# Nanobody design against a Hoyosella DUF4333 domain-containing protein

Target, the DUF4333 domain-containing protein from Hoyosella: MRREITTGAVLAAGALLVAGCSSSVSTSDLEAEISAGIEEQTGEAPASLECPDSLDAEVGATVSCTFVDSLDTEYRVEARAAEVDGNDVDFEWEVAEIVTYGAADLELDLSRITGFDATEVSCESELQNTADASVRCVVSPDDDEEFAAVATVEADGEVYWSLDDDE

Starting nanobody, numbered sequentially along the chain: QVQLVESGGGLVQAGGSLRLSCAASGFTSDINAMAWYRQAPGKEREWVAAIYEVFGSTRYADSVKGRFTISRDNAKNTVYLQMNSLKPEDTAVYYCNVTLYLRLGGSEDYWGQGTQVTVSA

Predicted starting complex, target first:
Amino acid sequence: MRREITTGAVLAAGALLVAGCSSSVSTSDLEAEISAGIEEQTGEAPASLECPDSLDAEVGATVSCTFVDSLDTEYRVEARAAEVDGNDVDFEWEVAEIVTYGAADLELDLSRITGFDATEVSCESELQNTADASVRCVVSPDDDEEFAAVATVEADGEVYWSLDDDE
Amino acid sequence: QVQLVESGGGLVQAGGSLRLSCAASGFTSDINAMAWYRQAPGKEREWVAAIYEVFGSTRYADSVKGRFTISRDNAKNTVYLQMNSLKPEDTAVYYCNVTLYLRLGGSEDYWGQGTQVTVSA
Repeated sequence: MRREITTGAVLAAGALLVAGCSSSVSTSDLEAEISAGIEEQTGEAPASLECPDSLDAEVGATVSCTFVDSLDTEYRVEARAAEVDGNDVDFEWEVAEIVTYGAADLELDLSRITGFDATEVSCESELQNTADASVRCVVSPDDDEEFAAVATVEADGEVYWSLDDDE
Repeated sequence: QVQLVESGGGLVQAGGSLRLSCAASGFTSDINAMAWYRQAPGKEREWVAAIYEVFGSTRYADSVKGRFTISRDNAKNTVYLQMNSLKPEDTAVYYCNVTLYLRLGGSEDYWGQGTQVTVSA
């Protein structure tokens, strides 16, 4: 029986570990626990699993990881701190749908944050919300001026803008 | 503790001028946009003008273009609204707004308490 990772939530509560001053669950602990959970439920360990950051030891904190199966298909995995008890963090994780932000949607949002018309903004491609993904966009108010912005997927799985001032 | 302190409102005759100020303090991250909104009695709050940190771009509602000028002193985290050629229909409570854009499609907005502008005929 083949388990459907993209349609079924893989609900496993990993119990664990906050080391030292107890500020977070390390990336290695997250990767190990989630990989073990995926193997248990699907019968096959991930070809890779990368978490871009640790999971803060605060109830409700999240981190978005990317796992690749043996068929080279990418999946997003969301981890959430469900309970924090002293040095112990219980986190839950589930496989989530990859979200694609079209270039037009990115351009509209960049227009919102810069005040320029969306017709003066151009993004190079769409962006999938996988770990460390990014796309470069430009703001071109006229033919002689161009300013750069980069949309980047951060550790929480959300997309953030980084804006350059090219003068 | 985030604070927005507005000043400069008052009573003025039609055709006159006022300059509003809003000083922002207590913010731990860079302010992305500062704006003025206004609300006349019995009406919805409406946007008036905005100035953006990136590129220094400014935007204005059609009803105030050419009469109002928004500006910002980044060293003081203060936004100004210079209002010229005031009309009775500009009478409203004017609110300062600060926006922090944290993520795609998301934002945190902070509002001042408002300053009254009254334009008599």

Every structure and binding effect described here is computed, not measured.

## p.Leu104Gly

When it comes to p.Leu104Gly, predicted binding gets worse. The binder's Leu104, in CDR3, rests against target Tyr101, Asp109, Val159 and Trp161 and shares a backbone hydrogen bond with Val159. The variant cannot be placed reliably, but glycine probably leaves this largely hydrophobic patch uncovered.

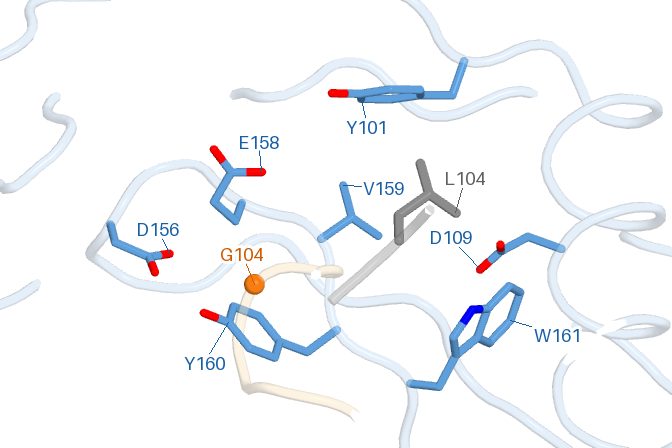
p.Leu104Gly laid onto the earlier pose near target Tyr101, Val159 and Trp161, with the old side chain gray, the new one orange and target residues blue. Dashes in these pictures mark polar contacts in a single prediction; the text counts only contacts that most of the models share.

## p.Leu104Ile

With p.Leu104Ile in place, the target is predicted to be engaged about as well as by the working design. Isoleucine keeps leucine's size and hydrophobicity, which may be enough, although its pose is uncertain. Leu104 stays.

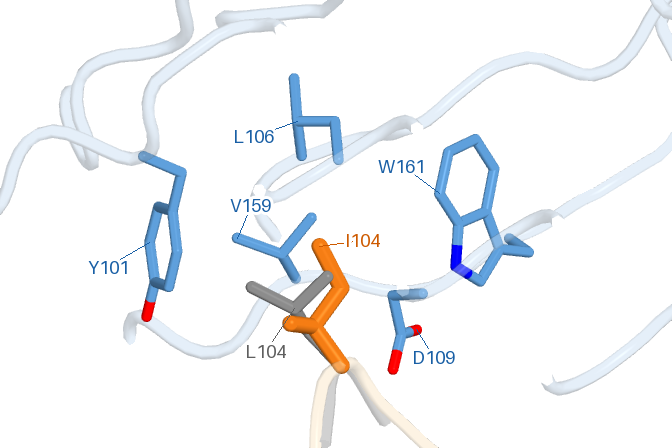
p.Leu104Ile with target Tyr101, Leu106, Val159 and Trp161.

## p.Phe55Tyr

Upon p.Phe55Tyr, the modelled complex forms far more readily. The binder's Phe55, in CDR2, lies against target Phe116, Val139 and Phe147. Tyrosine keeps an aromatic ring on this hydrophobic cluster and also reaches Thr114, though that alone hardly explains so large a gain. This variant becomes the working design.

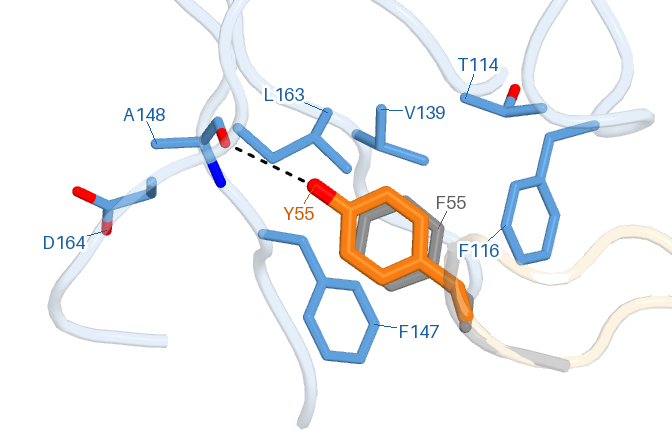
p.Phe55Tyr with target Thr114, Phe116, Val139 and Phe147.

## p.Tyr52Asn

For p.Tyr52Asn, predicted binding weakens. The binder's Tyr52, in CDR2, covers target Ile113, Thr114 and Gly115 at the end of a helix, whereas asparagine offers a hydrogen bond to the Ile113 backbone. Binder Ser57 also loses its hold on target Thr114 and Phe116. A new backbone bond between binder Leu102 and target Trp161 apparently cannot compensate, and Tyr52 stays.

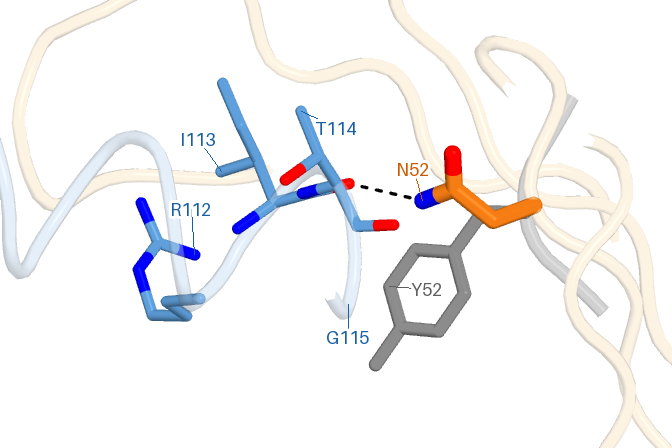
p.Tyr52Asn with target Ile113, Thr114 and Gly115.

## p.Ser107Asn

With p.Ser107Asn in place, the modelled nanobody engages the target about as well as the working design does. Both neutral side chains only graze target Arg112 from CDR3, so little seems to be gained or lost. Ser107 stays.

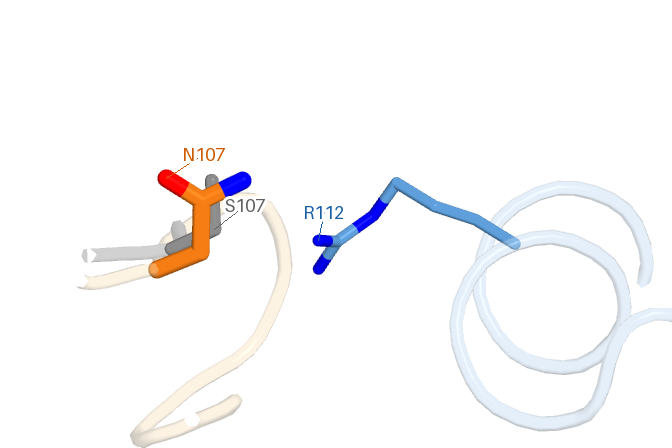
p.Ser107Asn with target Arg112.

## p.Tyr52Ser

Upon p.Tyr52Ser, the complex is predicted to form less readily. Serine makes no lasting target contact where tyrosine covers the helix end. Binder Val54 and Leu102 gain contacts, but Ser57 leaves target Phe116 and Arg103 loses its salt bridge to target Glu158. Both small polar replacements thus point to a need for the ring's broad surface, and Tyr52 is kept.

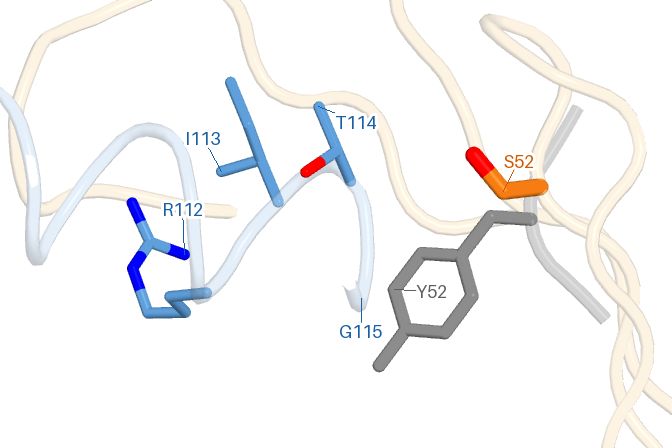
p.Tyr52Ser with target Ile113, Thr114 and Gly115.

## p.Leu104Thr

When it comes to p.Leu104Thr, computed binding gets much worse. In the working design, binder Leu104 touches target Leu106 as well as its earlier partners. No dependable pose emerges with threonine. It branches like the tolerated isoleucine, so its smaller size and polar hydroxyl are the likelier problems. The change is dropped.

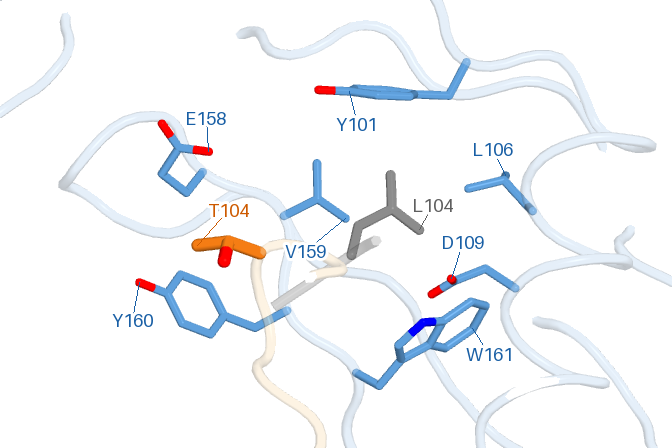
p.Leu104Thr laid onto the earlier pose near target Tyr101, Leu106, Val159 and Trp161.

## p.Leu104Gln

With p.Leu104Gln in place, the target is predicted to be engaged far less well than by the working design. This pose is also unresolved. Glutamine has the reach of leucine but would bring a polar amide to target Leu106, Val159 and Trp161. Taken together, the variants suggest that this position needs hydrophobic bulk, and Leu104 remains.

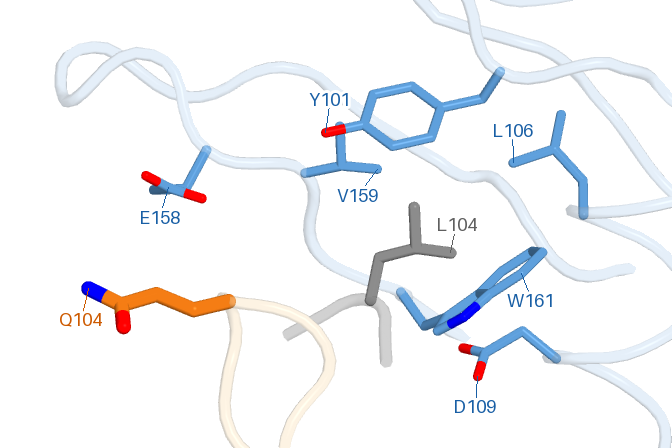
p.Leu104Gln laid onto the earlier pose near target Leu106, Val159 and Trp161.

## p.Ser57Phe

Upon p.Ser57Phe, the modelled complex forms far less readily. The binder's Ser57, in CDR2, hydrogen-bonds to the backbone of target Thr114 and leans on Phe116. A phenylalanine side chain cannot make that bond and may crowd the site, though no reliable pose is available to check. The change is dropped.

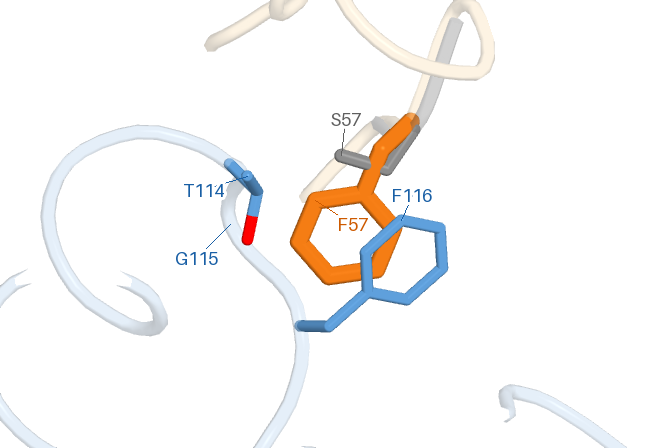
p.Ser57Phe laid onto the earlier pose near target Thr114, Gly115 and Phe116.

## p.Arg103Gly

For p.Arg103Gly, predicted binding gets worse. The binder's Arg103, in CDR3, pairs with target Glu158 and lies along Tyr160, while glycine makes only a backbone hydrogen bond to target Arg112. Other binder residues shift too: Ile31 loses target Ile113 and Trp161, Asn32 gains Ile113, and Tyr101 trades Arg112 for Trp161. Losing the long side chain probably unsettles the fit, so Arg103 stays.

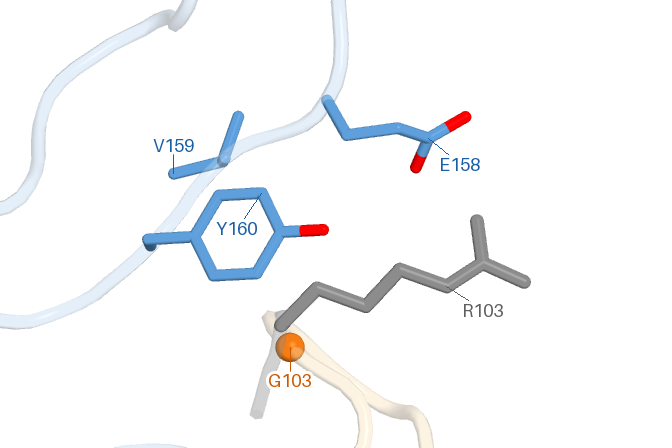
p.Arg103Gly with target Glu158, Val159 and Tyr160.

## p.Ser57Asn

With p.Ser57Asn in place, the target is predicted to be engaged better than by the working design. Like serine, asparagine bonds to the backbone of target Thr114 and touches Phe116, and it adds a hydrogen bond to the Gly115 backbone. A compact amide seems well suited to these exposed backbone groups. The change joins Tyr55 in the working design.

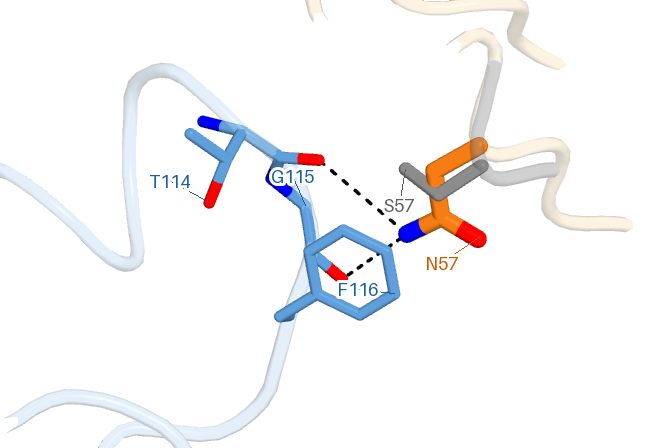
p.Ser57Asn with target Thr114, Gly115 and Phe116.

## p.Arg103Lys

Upon p.Arg103Lys, the modelled complex forms about as readily. Lysine still lies against target Glu158 and Tyr160 but lacks arginine's salt bridge, while binder Asp30, Ile31 and Val54 pick up contacts. Set beside the glycine variant, this suggests that a long side chain matters more than that particular bridge. Arg103 is retained.

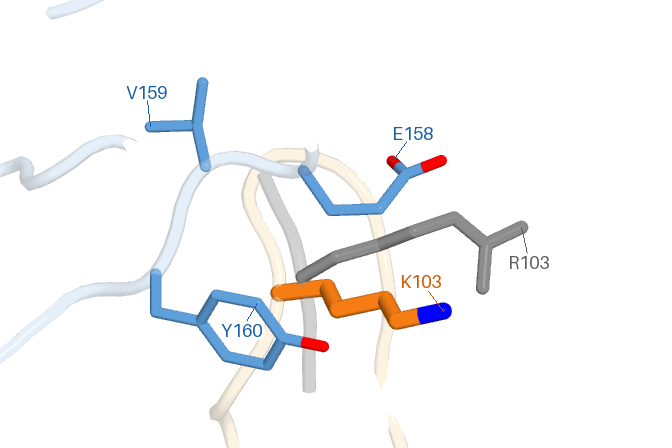
p.Arg103Lys with target Glu158, Val159 and Tyr160.

## p.Tyr52Phe, p.Val54Leu and p.Ser107Asp

When it comes to p.Tyr52Phe, p.Val54Leu and p.Ser107Asp together, predicted binding gets much worse. Binder Phe52 covers the same residues as tyrosine, Leu54 in CDR2 touches target Leu163 as valine does, and Asp107 forms a salt bridge with target Arg112. Binder Ile31 loses target Leu163, and Asn57 loses its bond to target Gly115. These modest differences do not explain the size of the drop, and no single change can be blamed. The set is not kept.

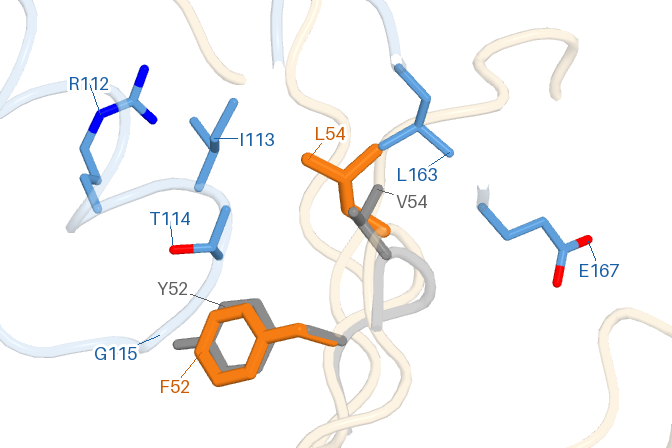
p.Tyr52Phe and p.Val54Leu with target Ile113, Thr114, Gly115 and Leu163.

## p.Val54Leu, p.Tyr55Phe and p.Ser107Asp

With p.Val54Leu, p.Tyr55Phe and p.Ser107Asp in place, the modelled nanobody engages the target better than the working design does. Where binder Val54 touches only target Leu163, leucine also reaches Thr114, Trp161 and Ser162. Binder Tyr55 at this stage contacts target Phe116 and Phe147, and the restored phenylalanine adds Thr114, Val139, Ala148, Ala149 and Leu163. Asp107 again pairs with target Arg112.

Binder Asn32 gains target Ile113 and binder Tyr101 gains Val159, while Ile31 loses contacts and Asn57 gives up its Gly115 bond. Broader hydrophobic packing plausibly helps, but the credit belongs to the set. The previous variant also carries Leu54 and Asp107, so their value appears to depend on positions 52 and 55. All three changes enter the working design.

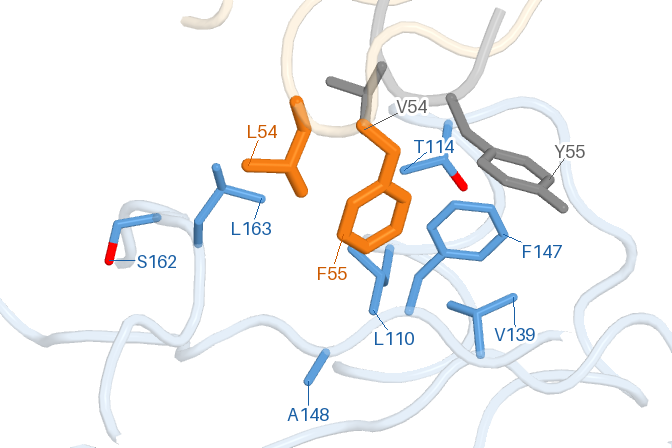
p.Tyr55Phe and p.Val54Leu with target Thr114, Val139, Phe147 and Leu163.

## p.Gly106Glu

Upon p.Gly106Glu, the complex is predicted to form about as readily. Despite its negative charge, glutamate at this CDR3 position only brushes target Arg112, as glycine does. Binder Arg103 regains a salt bridge to target Glu158 without evident benefit. Gly106 stays.

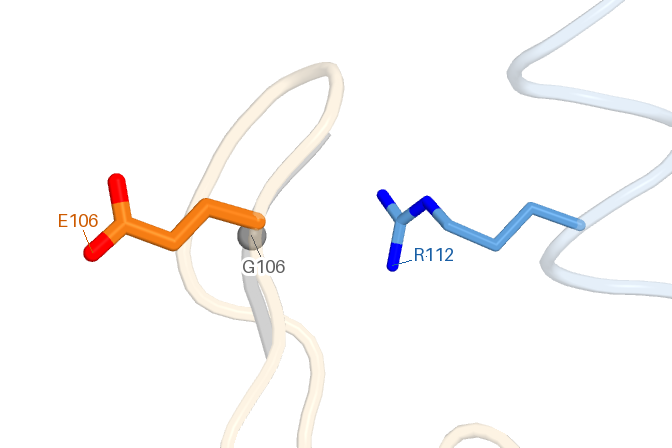
p.Gly106Glu with target Arg112.

## Final design

The best design overall carries p.Val54Leu, p.Ser57Asn and p.Ser107Asp, with position 55 back at phenylalanine. It is predicted to bind far better than the starting nanobody, with moderate confidence in the modelled interface.

Final sequence: QVQLVESGGGLVQAGGSLRLSCAASGFTSDINAMAWYRQAPGKEREWVAAIYELFGNTRYADSVKGRFTISRDNAKNTVYLQMNSLKPEDTAVYYCNVTLYLRLGGDEDYWGQGTQVTVSA

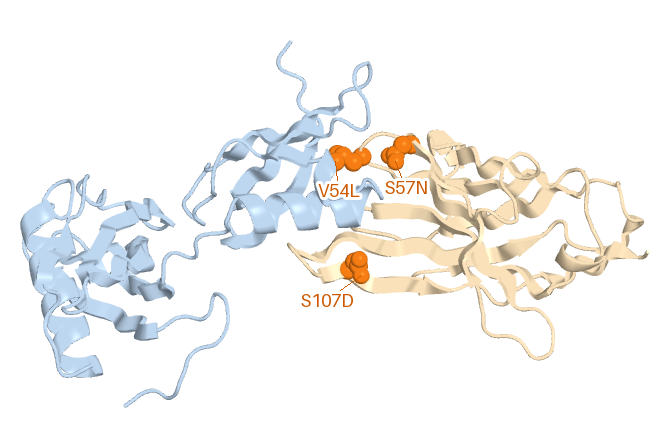
The whole final complex, with the target pale blue, the binder pale orange and side chains that differ from the start as orange spheres.

## What the predictions favor

In CDR2, the predictions favor tyrosine at binder position 52, over target Ile113 to Gly115, and an aromatic ring at 55, against target Phe116, Val139 and Phe147. Tyrosine at 55 is favored in the starting background, and phenylalanine in combination with Leu54 and Asp107. Position 57 suits a compact hydrogen-bonding side chain, preferably asparagine, facing the target backbone, which binder Arg59 also contacts.

In CDR3, they favor leucine or isoleucine at 104, with leucine modelled against target Tyr101 and Val159. Position 103 suits arginine or lysine, although in the final model Arg103 touches the target only through a backbone bond. Binder Tyr101 makes broad contacts but is not varied, and Asp107 complements target Arg112, though it is never tested alone.

The predictions argue against small polar residues at 52, phenylalanine at 57, glycine at 103, and glycine or polar side chains at 104.